The target is glutathione peroxidase.

Target sequence: MVAFYDLSAKKPNGEQVAFEDLKGKVVLVVNTGVQCIFTPQLADLQQLHEKYHEKGLVILGFPSGQFPKEAAADDAAIGAFCQKNYGVTFDVLAKSDVNGQNTNEVFRFLKKEKPGLFGLQNIKWNFTKFLVNKDGKVVERFAPNVKPSKISGQIEKLLAS

Starting antibody Fv, with heavy (HC) and light (LC) chains each numbered sequentially: VH: QVQLVQSGAEVKKPGSSVKVSCKASGYTFADNIINWVRQAPGQGLEWMGRVLPEYDIKDYAEKFKKRVTITADKSTSTAYMELSSLRSEDTAVYYCARGRGNYNTIDYWGQGTLVTVSS VL: EIVLTQSPDFQSVTPKEKVTITCSANSAVLFMYWYQQKPDQSPKLWVHGDNSLASGVPSRFSGSGSGTDFTLTINSLEAEDAATYYCHHVNNGSSTFGGGTKVEIK

In silico complex, binder last:
């Protein structure tokens, strides 16, 4: 049985983020995009990061090239875009698959724990979000239209527990 | 096959409003964006706004924000654009255009609707 | 708001010669799209944001550039290429088109 803390993800420089290091943190995992209608949420995510990071919130951005074939930017360009245009300082990871046979292990776990509409696991839109408590339990999946600012109350409750 | 069919040409007086319809077929209407773009005679393309029907999310160009209303009816797969307080400068061809998925790649255009505003 | 400036506004080019159209953004963008429009017709998607050509677009067309400066090139102008070309990008709450470049056969 794979637990959340057994997982890892790769940074653009090839370094691994070992989820064992996330024990005791509240984690917000977001499938991010750099040129879509929900991309303004990067600013909202950055505001959550600034407000709650020192209190135990970790935000992980997971870009994927699966949503627009013609929009495949390399990892360095994605990171630079997020930092330059939105001031992003939370971790934006290397591109990976979030759907299909080669889904990264993190999204495979998250999608299984919290399926989407009608029990369907596939990520249909960028900025689908998963909230994970301090014990590594996935507590909620949020549709892309749920702004990060609307999640702050749940984040505070999980941080206080 | 993707098809966007717009309502017919209109002649309007200054100060009135116009509502243009755009009936979509051949794809999942709710999952894709409808953009509205206009073109005055002899001039370039001007983006007016868009709607994502699934979540009823709307974005408007700043120039039109106070005068334009864009709506979508998922049950009829039809989008609407209403422009109020018409002026002669609003004489243009108005297009609806499909924005594909997350990234709003505009790939299919309606035939255009000529709106003439004459005093 | 991102402003796209196309240059030139107009060019008249001898058949078989090279056409170069530029599009400059006032801040960096990742992807630039190109549209072709002929008189009395709706625009057509011509070049995707990754510079791949839309279906049916001849290989004499190519897109290039990054950051703030993008180019559409027609390597050898054909009569059917006479049209107006627009650059276009989508940002987070809006979308903009360049002013257009009209290409004519000299």
């Amino acid at each position: 049985m794979v637990a959340f803390y057994d997982l890892s993800a790769k940074k653009p420089n090839g370094e691994q983020v070992a989820f064992e290091d996330l024990k005791g943190k509240v984690v917000l995992v977001v499938n991010t995009g750099v040129q879509c209608i929900f991309t303004p949420q990067l600013a909202d995510l950055q505001q959550l990061h600034e407000k709650y990071h020192e209190k135990g919130l970790v935000i992980l951005g997971f870009p994927s090239g699966q949503f627009p074939k013609e929009a495949a930017a390399d990892d360095a360009a994605i990171g630079a875009f997020c930092q330059k245009n939105y001031g992003v300082t939370f971790d934006v990871l290397a591109k990976s698959d979030v759907n299909g046979q080669n889904t990264n292990e993190v999204f495979r776990f998250l999608k299984k724990e919290k399926p989407g509409l009608f029990g369907l696991q596939n990520i249909k839109w960028n900025f689908t979000k998963f909230l994970v408590n301090k014990d590594g339990k996935v507590v909620e999946r949020f549709a892309p239209n749920v702004k990060p600012s609307k999640i702050s109350g749940q984040i505070e409750k999980l941080l206080a527990s | 096959q993707v098809q966007l069919v717009q309502s017919g040409a209109e002649v309007k007086k200054p100060g009135s409003s116009v509502k243009v319809s755009c009936k979509a077929s051949g794809y999942t209407f709710a999952d894709n964006i409808i953009n509205w773009v206009r073109q005055a005679p002899g001039q370039g393309l001007e983006w007016m706004g868009r709607v994502l029907p699934e979540y009823d999310i709307k974005d408007y160009a700043e120039k039109f924000k106070k005068r334009v209303t864009i709506t979508a009816d998922k049950s009829t797969s039809t989008a609407y654009m209403e422009l109020s307080s018409l002026r002669s400068e609003d004489t243009a061809v108005y297009y609806c255009a499909r924005g594909r998925g997350n990234y709003n790649t505009i790939d299919y255009w309606g035939q255009g609707t000529l709106v003439t505003v004459s005093s | 708001e991102i402003v796209l400036t196309q240059s030139p506004d107009f060019q008249s080019v001898t058949p078989k010669e090279k056409v170069t159209i530029t599009c400059s953004a006032n801040s960096a963008v990742l992807f630039m799209y190109w549209y072709q429009q002929k008189p009395d017709q709706s625009p057509k998607l011509w070049v995707h944001g990754d510079n791949s050509l839309a279906s049916g677009v001849p290989s004499r067309f190519s897109g290039s550039g990054s950051g703030t400066d993008f180019t559409l090139t027609i390597n050898s102008l054909e009569a059917e290429d006479a049209a107006t070309y627009y650059c276009h990008h989508v940002n987070n709450g809006s979308s903009t088109f360049g002013g257009g470049t009209k290409v004519e056969i000299k």

Every structure and outcome here is a computed prediction, not a measurement.

## Round 1

Imagine mutating HC leucine 52 to alanine, HC isoleucine 57 to leucine and LC asparagine 92 to valine. How would affinity compare?

Result: Predicted affinity falls, and the starting design remains the incumbent. HC Ala52 only grazes the target's Ile37 and Trp125, and LC Val92 cannot keep the hydrogen bond to target Tyr86. Either loss could matter, while HC Leu57 still meets target Phe38.

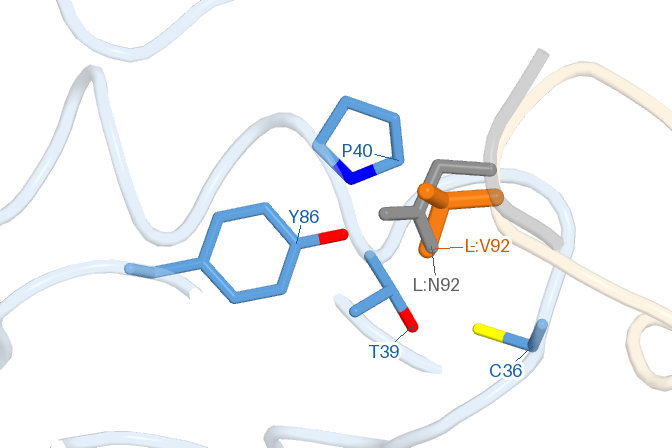
LC asparagine 92 to valine near target Thr39, Pro40 and Tyr86, with the old side chain gray, the new orange and the target blue. Dashes in these pictures mark polar contacts in a single prediction; the text follows the consensus of the predictions, so the two can differ.

## Round 2

Are HC tyrosine 103 to threonine, LC leucine 30 to tyrosine and LC phenylalanine 31 to tyrosine likely to strengthen binding?

Result: No, predicted binding is far weaker, with no reliable placement of the antibody. The original side chains cover the target's Val34, Gln35, Phe67 and Phe81, but blame cannot be apportioned.

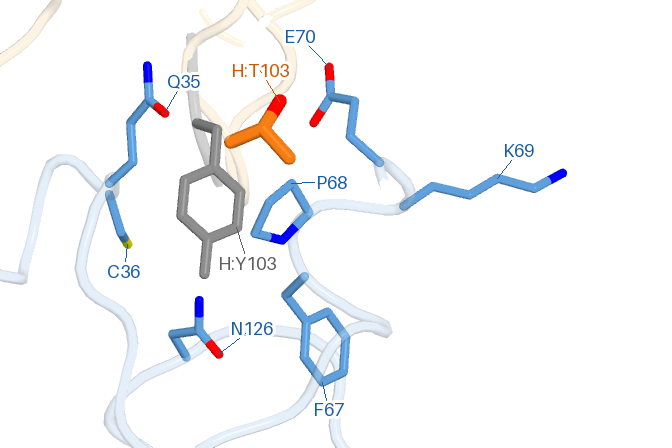
HC tyrosine 103 to threonine near target Cys36, Phe67 and Pro68.

## Round 3

Could you say whether HC glycine 101 to isoleucine, asparagine 102 to aspartate and tyrosine 103 to serine are favourable together?

Result: They are predicted to be strongly unfavourable, and no dependable complex emerges. Adding charge beside target Trp125 and removing the ring against target Phe67 are both plausible causes.

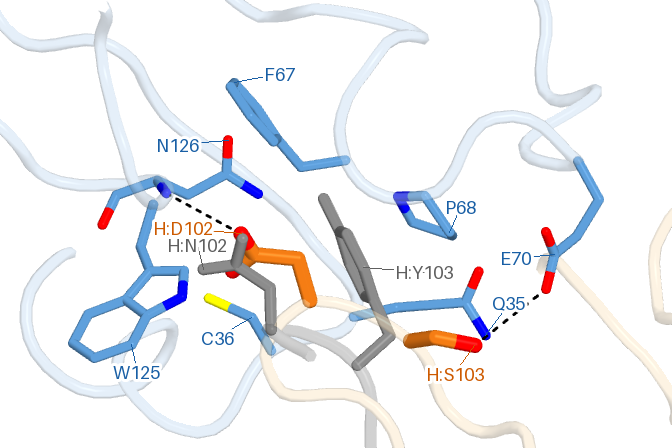
HC asparagine 102 to aspartate and tyrosine 103 to serine near target Phe67, Trp125 and Asn126.

## Round 4

Suppose we mutate HC asparagine 102 to lysine and LC aspartate 50 to alanine. Where does affinity go?

Result: Far down, in the prediction, and the binding arrangement is uncertain. LC Asp50 only brushes the target's Lys69 and Glu70, whereas HC Asn102 nestles against its Trp125. That pocket may dislike charge, though neither mutation is isolated.

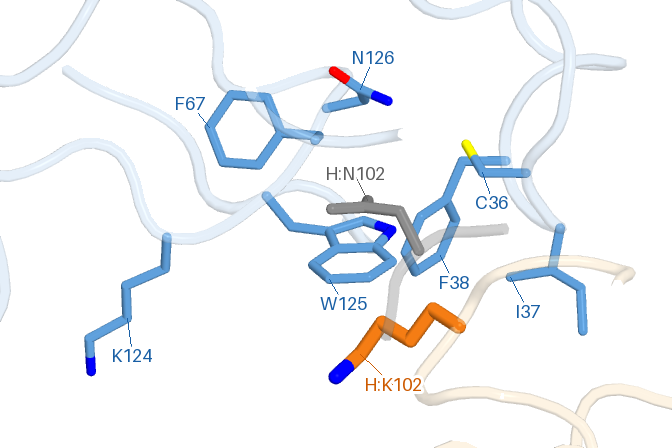
HC asparagine 102 to lysine near target Ile37, Lys124 and Trp125.

## Round 5

Should HC leucine 52 to serine, LC phenylalanine 31 to alanine and LC valine 90 to serine tighten binding?

Result: No, modelled binding is much weaker, without a trustworthy structure. All three shrink hydrophobic side chains, which probably strips cover from the target's Ile37, Trp125 and Gln35.

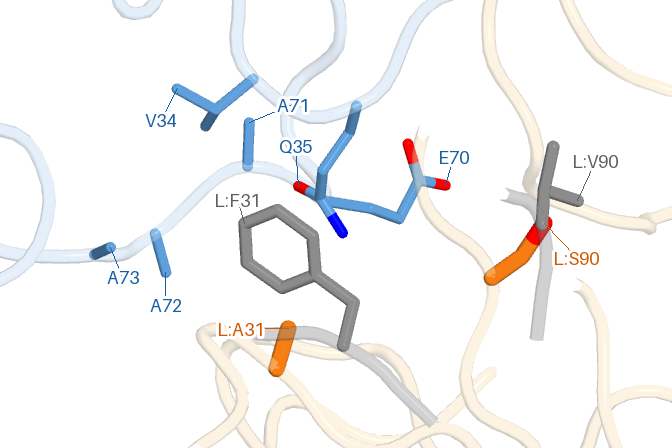
LC phenylalanine 31 to alanine and valine 90 to serine near target Gln35 and Ala71.

## Round 6

Is LC glycine 93 to tyrosine a favourable change?

Result: No, it is predicted to be very unfavourable, leaving no convincing fit. LC Gly93 has no steady target contact, so lost contacts do not explain this. Perhaps the loop, with its present neighbours, cannot accommodate a ring.

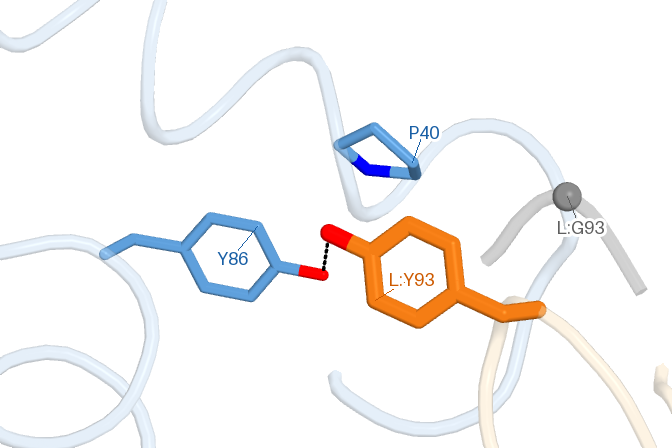
LC glycine 93 to tyrosine near target Pro40 and Tyr86.

## Round 7

Picture HC asparagine 102 to methionine with LC asparagine 91 to leucine. How does affinity compare?

Result: Predicted affinity rises, making this the incumbent. HC Met102 keeps the backbone hydrogen bond to target Ile37 and trades the one to Asn126 for added contact with Cys36 and Phe67. A flexible, uncharged chain plausibly suits this hydrophobic pocket. LC Leu91 skims target Gln35 and may share the credit.

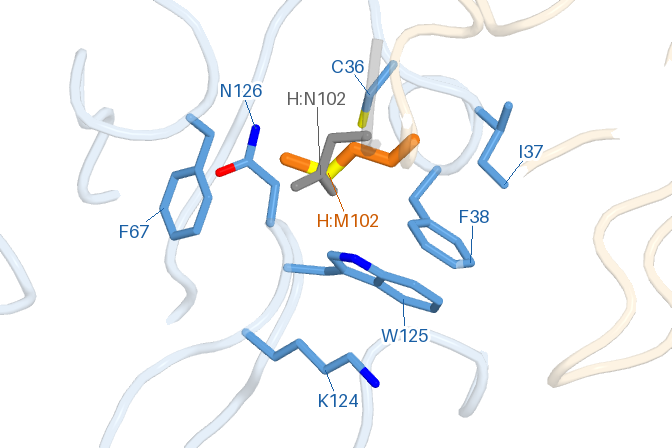
HC asparagine 102 to methionine among target Cys36, Phe67, Trp125 and Asn126.

## Round 8

Is HC tyrosine 55 to phenylalanine likely to strengthen binding?

Result: Yes, predicted binding improves, and the mutation joins the incumbent. The ring still lies against the target's Phe38, Trp125 and Asn145, and regains Pro144, lost in the previous round. Shedding the hydroxyl probably suits this largely nonpolar patch.

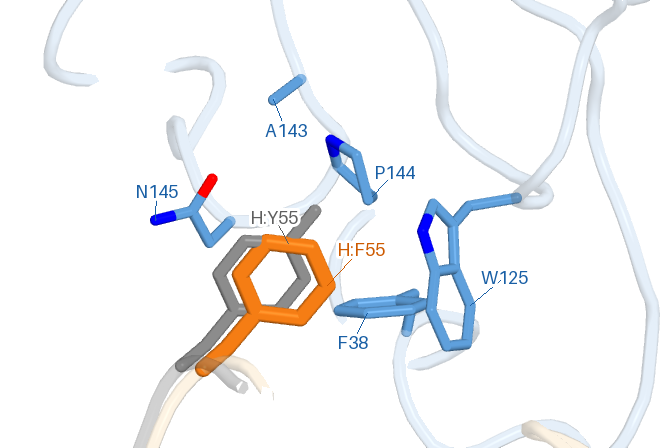
HC tyrosine 55 to phenylalanine beside target Phe38, Trp125, Pro144 and Asn145.

## Round 9

Would you call HC arginine 50 to histidine with LC asparagine 92 to serine favourable?

Result: The prediction is neutral, so the incumbent stays. HC His50 scarcely reaches target Ile37, and LC Ser92 loses the hydrogen bond to target Tyr86. That bond therefore seems dispensable here.

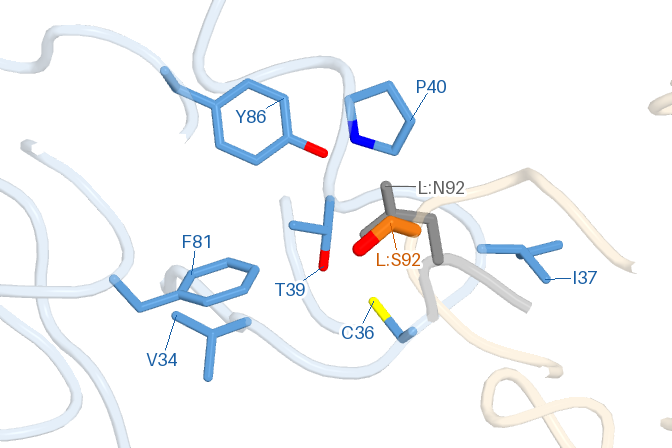
LC asparagine 92 to serine near target Thr39, Pro40 and Tyr86.

## Round 10

Imagine changing only LC phenylalanine 31 to histidine. What happens to affinity?

Result: Predicted affinity is roughly unchanged, and the mutation is not kept. The new ring meets the target's Ala71 instead of Gln35 and Ala72. Meanwhile HC Arg100 gains a salt bridge to target Glu70, possibly compensating.

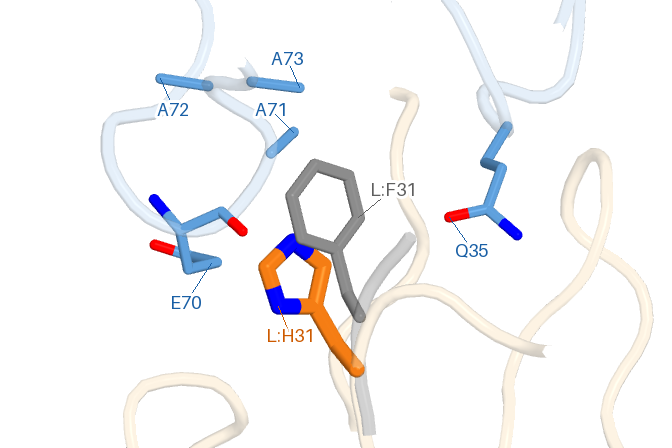
LC phenylalanine 31 to histidine near target Gln35, Ala71 and Ala72.

## Round 11

Will HC tyrosine 103 to glutamine strengthen binding?

Result: No, it is predicted to weaken it. Glutamine keeps the target's Pro68 but loses Cys36, Phe67 and the hydrogen bond to Asn126. A broad ring seems to matter, consistent with the threonine and serine variants.

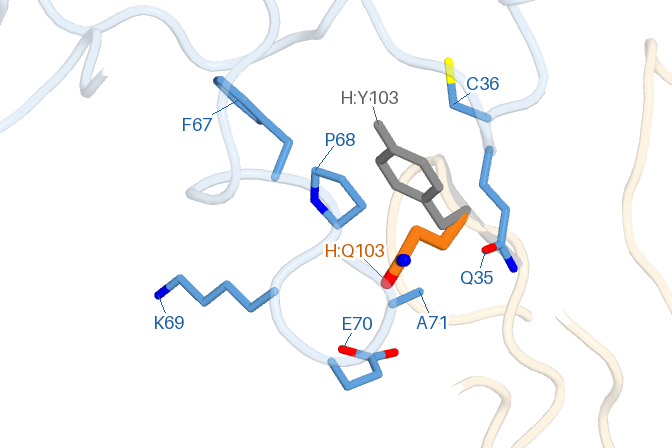
HC tyrosine 103 to glutamine near target Cys36, Phe67 and Pro68.

## Round 12

Does HC leucine 52 to glutamate count as favourable?

Result: No, the prediction is strongly unfavourable. Glutamate still touches the target's Ile37 and Trp125, but burying a charge against them is probably costly. Together with the alanine and serine variants, this suggests a need for hydrophobic bulk.

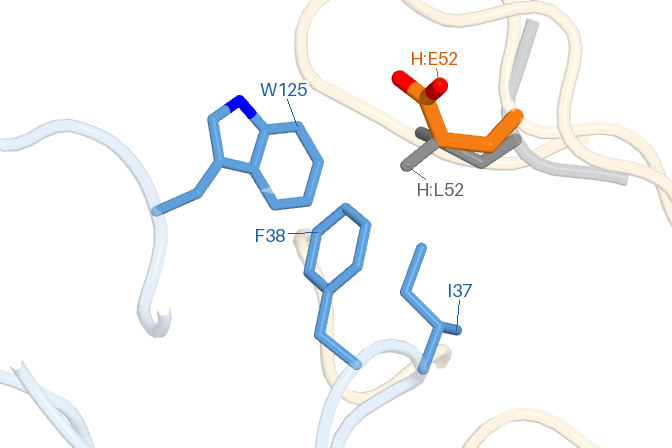
HC leucine 52 to glutamate beside target Ile37, Phe38 and Trp125.

## Round 13

Consider LC tyrosine 33 to aspartate, valine 90 to isoleucine and glycine 93 to tyrosine. How would affinity compare?

Result: Predicted affinity is higher, and all three enter the incumbent. LC Ile90 reaches the target's Gln35, Cys36 and Ile37, while the backbones of LC Leu30, Phe31 and Ile90 hydrogen-bond to Gln35. LC Tyr93 rests on target Pro40, and LC position 33 has no steady contact before or after. Tyrosine 93 fared badly alone in round 6, so its effect apparently depends on the surrounding mutations.

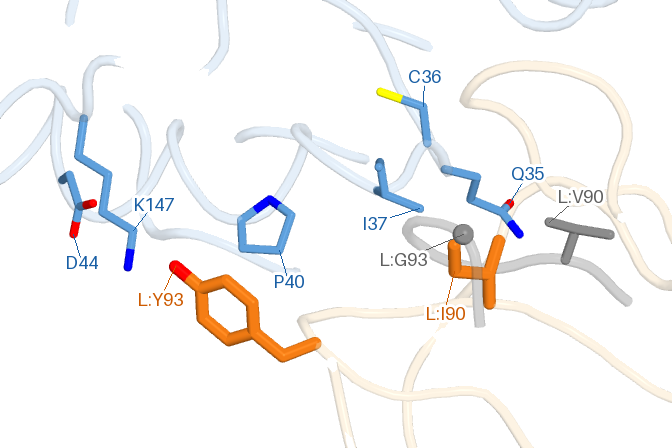
LC valine 90 to isoleucine and glycine 93 to tyrosine near target Gln35, Ile37 and Pro40.

## Round 14

Is HC isoleucine 57 to glutamine likely to strengthen binding?

Result: No, it is predicted to be neutral, and the incumbent stands. Glutamine still lies against target Phe38, which HC Leu52 now also touches, so this position seems to tolerate polarity.

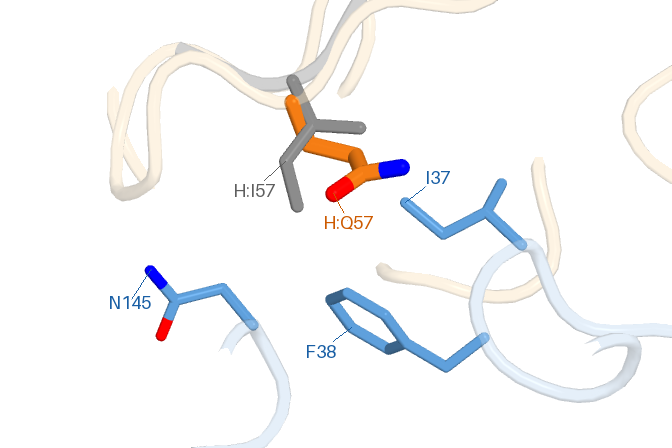
HC isoleucine 57 to glutamine near target Phe38.

## What this target wants

The best design, from round 13, is predicted to bind far better than the start: VH: QVQLVQSGAEVKKPGSSVKVSCKASGYTFADNIINWVRQAPGQGLEWMGRVLPEFDIKDYAEKFKKRVTITADKSTSTAYMELSSLRSEDTAVYYCARGRGMYNTIDYWGQGTLVTVSS VL: EIVLTQSPDFQSVTPKEKVTITCSANSAVLFMDWYQQKPDQSPKLWVHGDNSLASGVPSRFSGSGSGTDFTLTINSLEAEDAATYYCHHILNYSSTFGGGTKVEIK

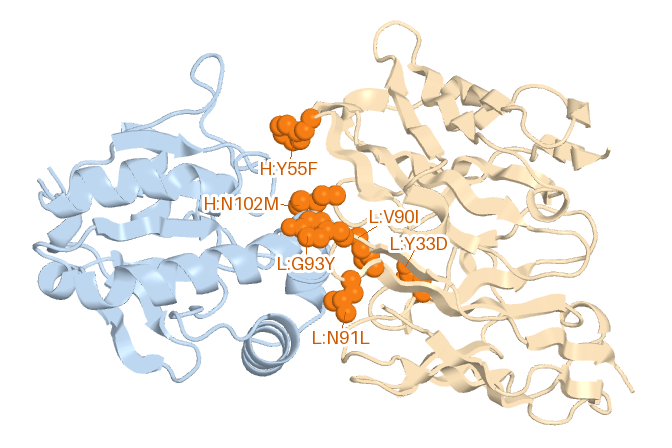
The final complex, target pale blue and binder pale orange, with mutated side chains as orange spheres.

The predictions favour hydrophobic cover over the target's Ile37, Phe38 and Trp125, supplied by HC Leu52, Phe55 and Met102, and an aromatic HC Tyr103 against target Phe67 and Pro68. They also favour the combination in which LC Leu30, Phe31 and Ile90 hold target Gln35 through their backbones, with LC Leu91 against target Phe81.

HC positions 50 and 57 and LC positions 31 and 92 tolerate some polar replacements. The predictions argue against charge at HC 52 and probably HC 102, smaller side chains at HC 52 or 103, and tyrosine at LC 93 without accompanying mutations.